# Building a minibinder against a Vibrio uronate isomerase

Let me begin with a tyrosine. It sat on a helix of our target, uronate isomerase from Vibrio, its broad ring surrounded by small alanines, with acidic residues a few turns along. That was the surface facing our 80-residue helical minibinder. Every structure and every effect on binding here was a computer prediction, and none was measured.

The target, possibly one domain of the enzyme: MTLNNTRVRELLIKMAYHRQTCLPLVDPHSHMNIARSAYRFVKIEKVMIKKMVDLFFDQNGDDFIAEHANKTGIATLGNYKEMHFMNAQLLNELKQLLRELDDANLTALISYWVAALQVENDELEKHLPQGE

The starting binder: MKLKDAPPSIRGAVIQAIIRAGPNGELTPEQRKELREKVKNILKKVFGFTEEEAEEAVKSLPEFRREVIKNYPEYKQYEP

Co-folded model of the target and the binder:
């Protein structure tokens, strides 16, 4: 696995930043379907980041990703409609990465998680309040 | 296209839906309908399938699910 490590590292930084901006909206103990979907998305994202860091960094990858995500900025999303939009943007970038991969095992693994993220964002969409 | 013959990306994505729906036992008719719709949606949104292409692919979903369940220990990375 040697192809396009810079591209993957940049995407991981974006994922970590995205996860940070979503944290005020997640609540693992909520009875609301929308809050649970938001939580599951972020939880899957955390697992995916860890697995990809282990694959694409020799050492100190967790610290590198966290440091650069913090330098991107400290923004927080104000509502689930914003989260849904940002999730969709992230999913588009992940789908683009899938088209660039040439390792069958890595492609299958990443596709597994991208499908999981897509399912949770679709669930989030179902429960969005009407309006913009 | 039959799902067992699909590229690794498509197989990986469909395996996720199968494991999430329940990797053991028989699915009820309602669960099967839900699984078909989720797989079609993944194919369309992630891989750009048309409705017709997605419908054709999910015809092989029961066969593919049986193979995935047979090898379930290998896919035990299911999220809660």
């Amino acid at each position: 696995m040697t192809l396009n490590n810079t591209r993957v590292r940049e995407l991981l930084i974006k994922m970590a930043y995205h996860r940070q901006t979503c944290l005020p909206l997640v609540d693992p103990h909520s009875h609301m379907n929308i809050a649970r979907s938001a939580y599951r998305f972020v939880k899957i994202e955390k697992v995916m980041i860890k697995k990809m860091v282990d694959l694409f960094f020799d050492q100190n990858g967790d610290d590198f990703i966290a440091e650069h995500a913090n330098k991107t900025g400290i923004a927080t999303l104000g509502n689930y409609k914003e989260m849904h939009f940002m999730n969709a943007q992230l999913l588009n970038e992940l789908k683009q990465l899938l088209r660039e991969l040439d390792d069958a095992n890595l492609t299958a693994l990443i596709s597994y998680w991208v499908a999981a993220l897509q399912v949770e964002n679709d669930e989030l969409e179902k429960h969005l309040p009407q309006g913009e | 296209m039959k799902l067992k013959d699909a590229p690794p990306s498509i197989r990986g994505a469909v395996i996720q839906a199968i494991i999430r729906a329940g990797p053991n036992g028989e699915l009820t008719p309602e669960q099967r309908k839900e699984l078909r719709e989720k797989v079609k949606n993944i194919l369309k949104k992630v891989f750009g399938f048309t409705e017709e292409e997605a419908e054709e692919a999910v015809k092989s979903l029961p066969e593919f699910r049986r193979e995935v369940i047979k090898n379930y220990p290998e896919y035990k990375q299911y999220e809660p």

Our tyrosine was the target's Y112. The binder's first helix lay against it and its neighbors, while the second reached toward the target's V119 and D122. Each mutant was built on the running best and compared with it.

## 1. A13D+P80V

Incorporating A13D+P80V was predicted to reduce affinity. The binder's A13 had rested against the target's S111, while its terminal P80 had no stable partner. The mutant could not be placed reliably. A charge squeezed between helices may have been costly, though the swaps were not separated.

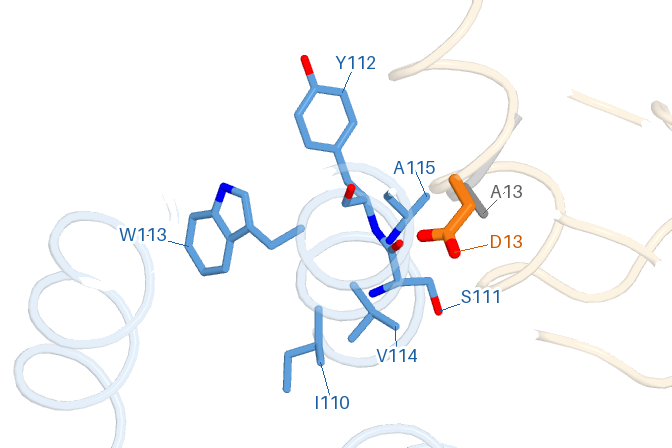
A13D overlaid on the earlier pose near S111, Y112 and A115, with the old side chain gray, the new one orange and target residues blue. The close-ups each come from a single predicted structure, whose polar contacts are dashed; the text goes by what most predictions agree on, which may be fewer bonds.

## 2. A13G

The A13G form of the binder was expected to grip about as tightly. Glycine only grazed the target's S111, Y112 and A115. Elsewhere, the binder's N41 lost its hydrogen bond to D122, and its K45 lost a salt bridge to E125. Apparently the alanine's methyl group was dispensable. We kept the starting design.

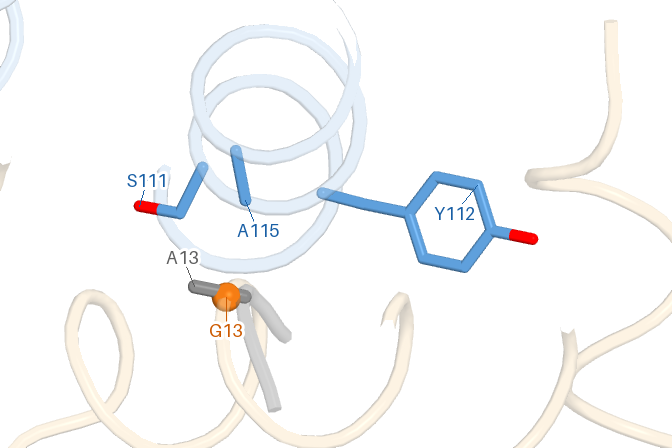
A13G beside the target's S111, Y112 and A115.

## 3. K45N

Predicted binding strength for K45N was far lower than for the running best. This lysine, on the second helix, had lain along the target's Q118 and D122, formed salt bridges with D122 and E125, and made a backbone hydrogen bond to K95. With asparagine, no dependable pose emerged. Perhaps a short, neutral side chain could replace neither the reach nor the charge.

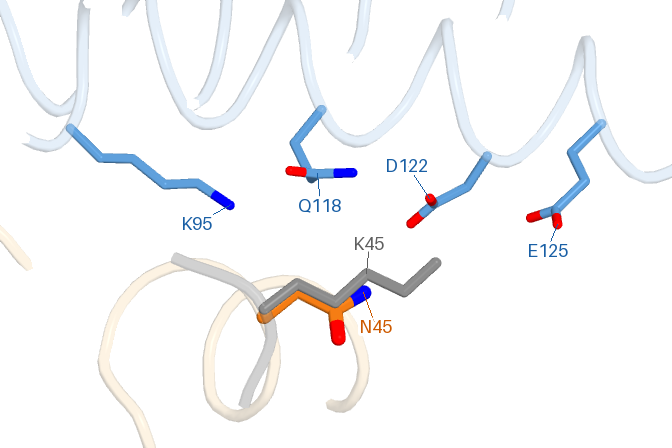
K45N with the target's K95, Q118, D122 and E125.

## 4. A13L+N41R

Introduced into the running best, A13L+N41R produced a large predicted loss in binding. The binder's A13 had touched S111, and its N41 had hydrogen-bonded to D122; now the binder's position was uncertain. Arginine might seem a natural partner for aspartate, but both replacements were bigger, and either could have crowded the interface.

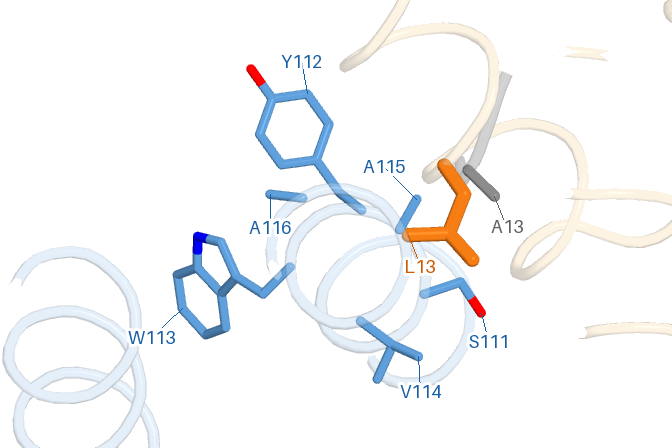
A13L overlaid on the earlier pose near the target's S111, Y112 and A115.

## 5. I42L+E79A

With I42L+E79A, predicted binding was severely compromised. The binder's I42 had nestled against the target's A115 and V119, whereas E79, in the tail, had only brushed V47. No convincing complex formed. Leucine is as greasy as isoleucine but branches differently, so shape may have mattered, although I could not rule out the tail swap.

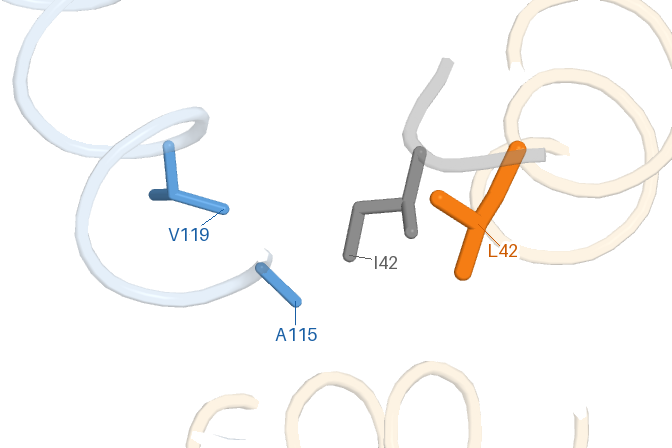
I42L next to the target's A115 and V119.

## 6. I42F+Y75L

Here was the computed call for I42F+Y75L: binding was sharply down. The binder's Y75, on the third helix, had no lasting hold on the target, and the mutant had no trustworthy pose. A ring may have been too bulky for isoleucine's spot against A115 and V119, or losing Y75 may have disturbed the binder's fold.

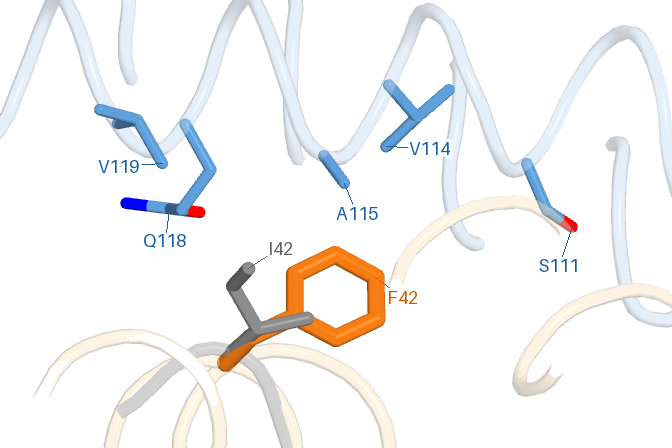
I42F overlaid on the earlier pose near the target's A115, Q118 and V119.

## 7. P8R+Q16R

Incorporating P8R+Q16R was expected to lower affinity. On the first helix, P8 had leaned on the target's A104, and Q16 on Y112, A115 and A116. The mutant found no clear placement. Both arginines brought charge to largely nonpolar patches, so either could have been responsible. The starting design remained the running best.

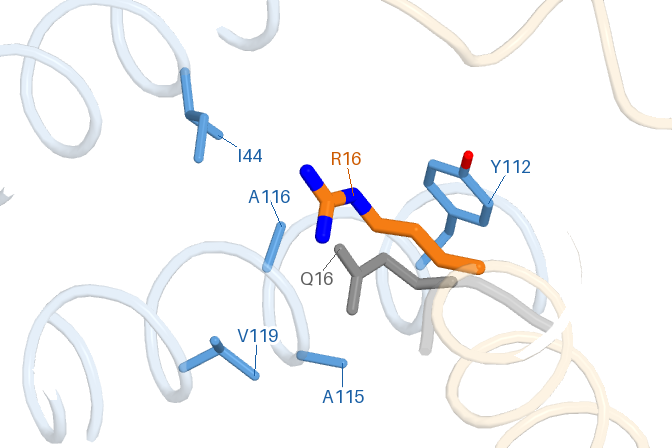
Q16R with the target's I44, Y112, A115, A116 and V119.

## 8. Q16Y+E74K

The Q16Y+E74K form was predicted to grip the target far more tightly. The binder's new Y16 kept glutamine's contacts with Y112, A115 and A116 and extended to V119. Its A13 gained a backbone hydrogen bond to S111, and its P80 settled against W113. Position 74 had no regular target contact before or after, which pointed toward the ring covering a nonpolar patch, without proving it. Both swaps entered the running best.

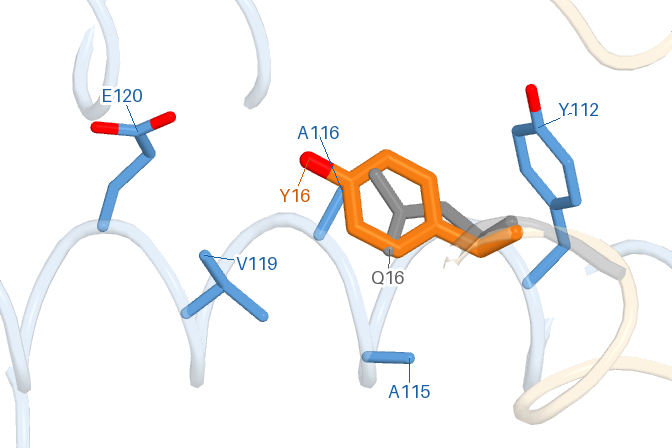
Q16Y among the target's Y112, A115, A116, V119 and E120.

## 9. A13R

Modelled binding strength for A13R was far below that of the running best. The binder's A13 had been close enough to the target's S111 for a backbone hydrogen bond, and arginine left no credible pose. Remember that glycine was tolerated here, while mutants carrying aspartate or leucine fared poorly. I inferred that there was simply little room.

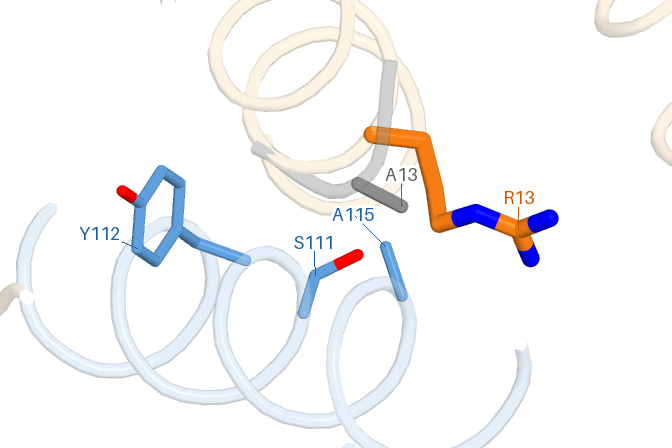
A13R beside the target's S111, Y112 and A115.

## 10. A13G+I42N

Introduced into the running best, A13G+I42N produced a computed loss in binding. The binder's N42 still touched A115 and V119, and added a hydrogen bond to A115's backbone. But G13 lacked the bond to S111, P8 left A104 and T107, and Y16 left A115 while bonding to E120. Since A13G alone had been neutral in the starting design, I suspected the polar asparagine on a greasy patch.

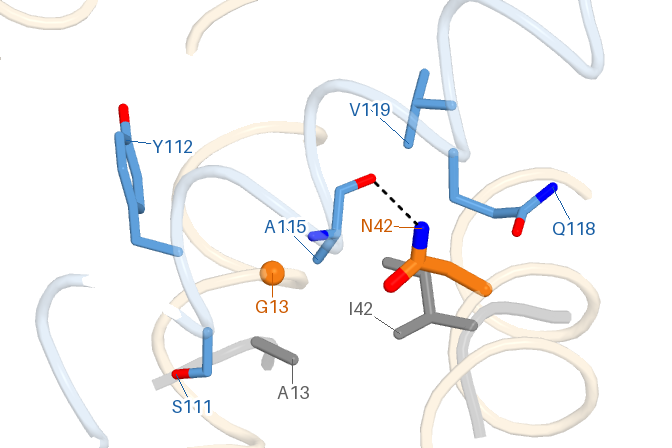
I42N and A13G with the target's S111, Y112, A115, Q118 and V119.

## 11. Y78E+P80L

With Y78E+P80L, binding was expected to be badly compromised. The binder's Y78, on the third helix, had covered the target's A108, L109 and Y112; glutamate made no persistent contact. Where P80 had met W113, leucine merely skimmed Y112. The hydrogen bonds from A13 and N41 went too. Loosening this end seemed to unsettle the rest.

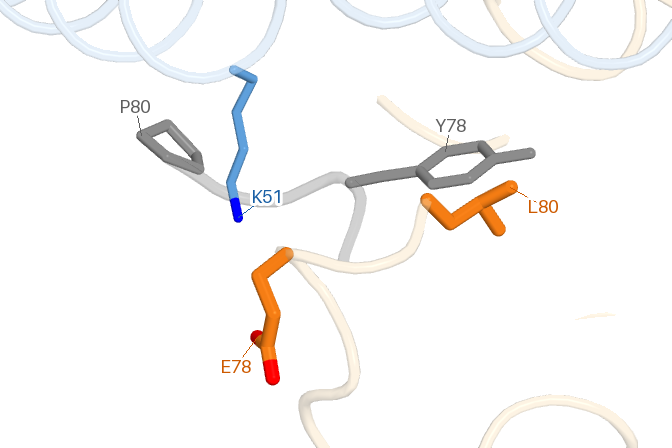
Y78E and P80L with the target's K51, the old binder overlaid on the new pose.

## 12. S60D

For S60D, the computed call was that binding was down. Neither serine nor aspartate at this third-helix position kept in touch with the target, so the contacts did not explain the result.

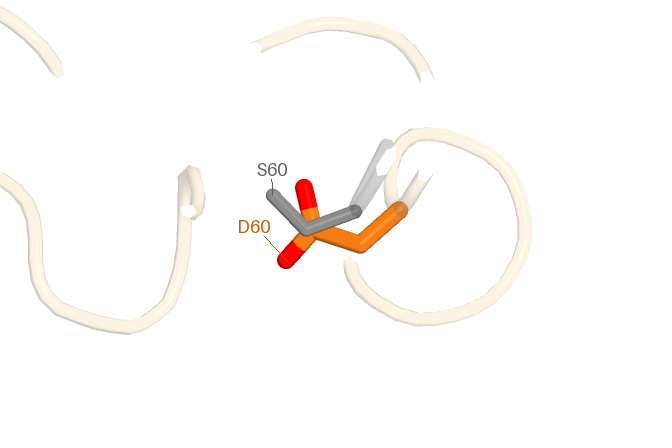
S60D, with no target residue close enough to draw.

## 13. K45Y+Y78W

Incorporating K45Y+Y78W was predicted to leave affinity about the same. The binder's Y45 gave up lysine's contacts with K95, Q118 and D122, while its N41 lost D122 and its R20 lost a salt bridge to E120. Meanwhile, W78 covered A108, L109 and Y112 and made a backbone hydrogen bond to W113, and P80 reached I44. A gain may have offset a loss; in any case, K45 was not indispensable in this setting. Neither swap was kept.

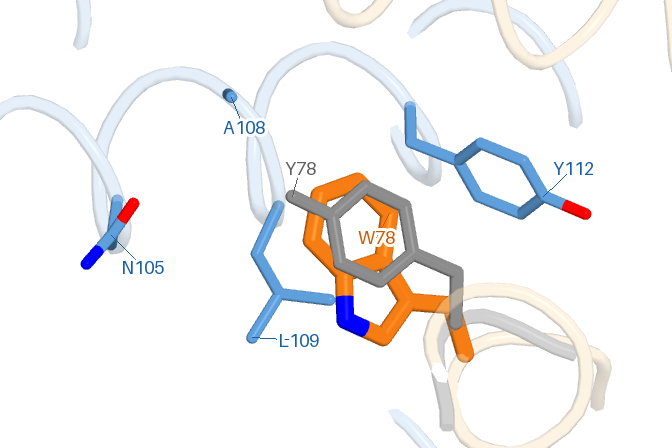
Y78W against the target's N105, A108, L109 and Y112.

## 14. Y78E

The Y78E form was predicted to grip far less tightly. Glutamate abandoned the target's A108 and L109 and scarcely reached Y112. The binder shifted, with P8 losing A104 and T107 and S9 losing its backbone hydrogen bond to S111. A new salt bridge, from the binder's E34 to the target's K126, did not rescue it. This swap sufficed without P80L, probably because a carboxylate made a poor cover for a hydrophobic patch.

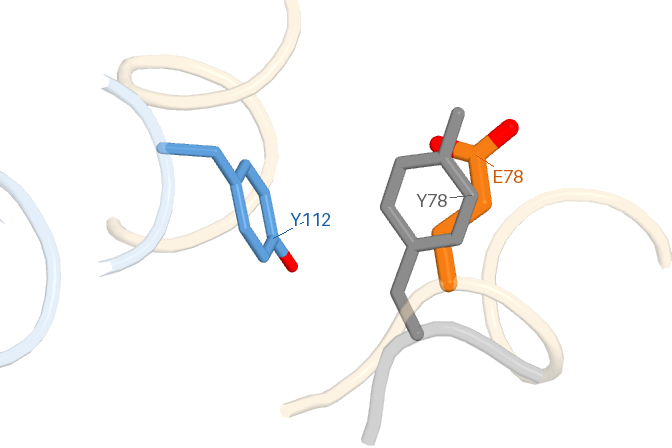
Y78E near the target's Y112, the old binder overlaid on the new pose.

## 15. Y16F

Predicted binding strength for Y16F was higher than for the running best. Phenylalanine lay against Y112, A115, A116 and V119, just as tyrosine had, so the contacts alone did not explain the gain. Perhaps the hydroxyl had been shielded from water without a good partner. We carried F16 forward.

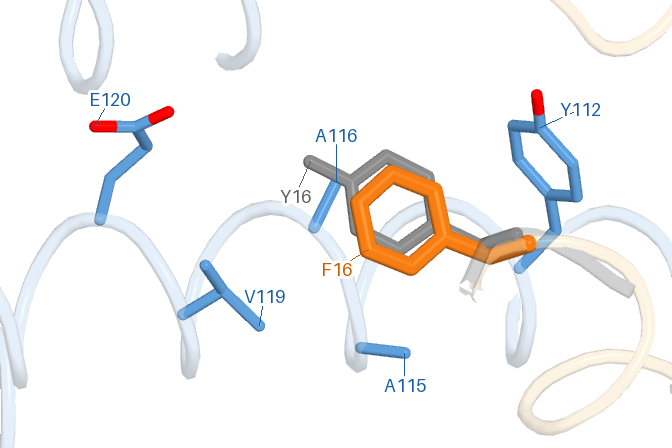
Y16F among the target's Y112, A115, A116, V119 and E120.

## 16. K38I+Y78W

Introduced into the running best, K38I+Y78W produced a predicted gain in binding. On the second helix, I38 lightly touched the target's V119, where lysine had made no regular contact. W78 retained A108, L109 and Y112, and the binder's P80 picked up I44. Position 78's backbone bond to W113 disappeared, as did R20's salt bridge to E120. Extra nonpolar surface may have outweighed those losses, though neither swap was tested alone. Both joined the running best.

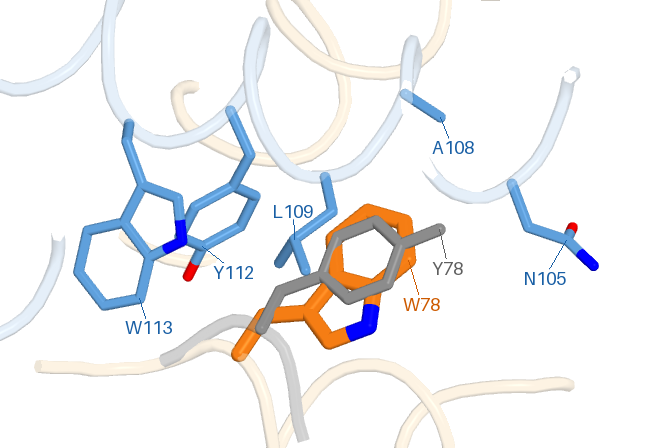
Y78W with the target's N105, A108, L109, Y112 and W113.

## 17. E79K

With E79K, predicted binding was essentially untouched. Glutamate and lysine alike just brushed the target's Y112, suggesting that charge mattered little at this spot in the tail. We kept E79.

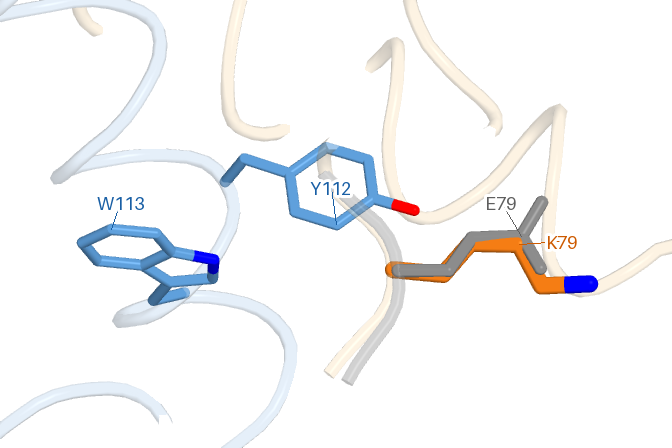
E79K near the target's Y112 and W113.

## 18. I10V+F16E

The computed call for I10V+F16E was that binding was steeply down. The binder's I10 had only grazed S111, but its F16 had spanned Y112, A115, A116 and V119. The mutant could not be positioned with any certainty. Replacing that ring with a charge was the likelier cause, though the swaps came together.

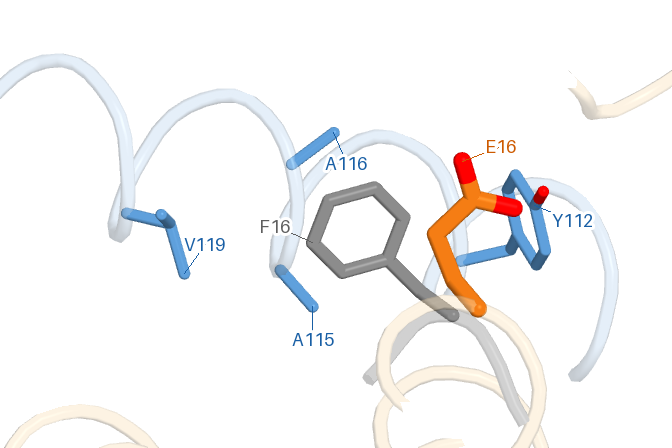
F16E overlaid on the earlier pose near the target's Y112, A115, A116 and V119.

## What this target wanted

The best design was mutant 16, carrying Q16F+K38I+E74K+Y78W relative to the start. It was predicted to bind far better, with a confidently modelled interface.

Its sequence: MKLKDAPPSIRGAVIFAIIRAGPNGELTPEQRKELREIVKNILKKVFGFTEEEAEEAVKSLPEFRREVIKNYPKYKQWEP

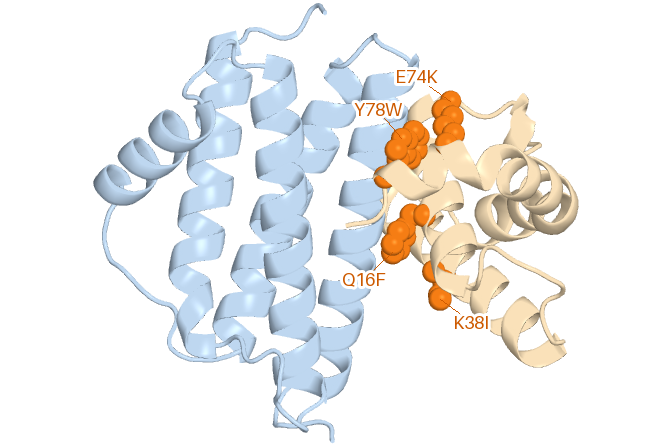
The final complex, with the target pale blue, the binder pale orange and side chains changed from the start as orange spheres.

So let me return to the target's Y112. The predictions favored flanking it with aromatic side chains: phenylalanine at binder position 16, reaching A115, A116 and V119, and tryptophan or tyrosine at 78, covering A108 and L109. They favored alanine or glycine at 13, close to S111, and keeping isoleucine at 42, against A115 and V119, though 42 was never changed alone.

Around that core, the binder's P8 and P80 supplied nonpolar contacts, and its N41 and K45 met the target's acidic edge at D122 and E125. Lysine was favored over asparagine at 45, although tyrosine was tolerated alongside W78.

The things to avoid, by these predictions, were bulk at 13, an acid at 78, and probably any charge at 16. New polar bonds did not save mutants that gave up nonpolar contact around Y112 and A115.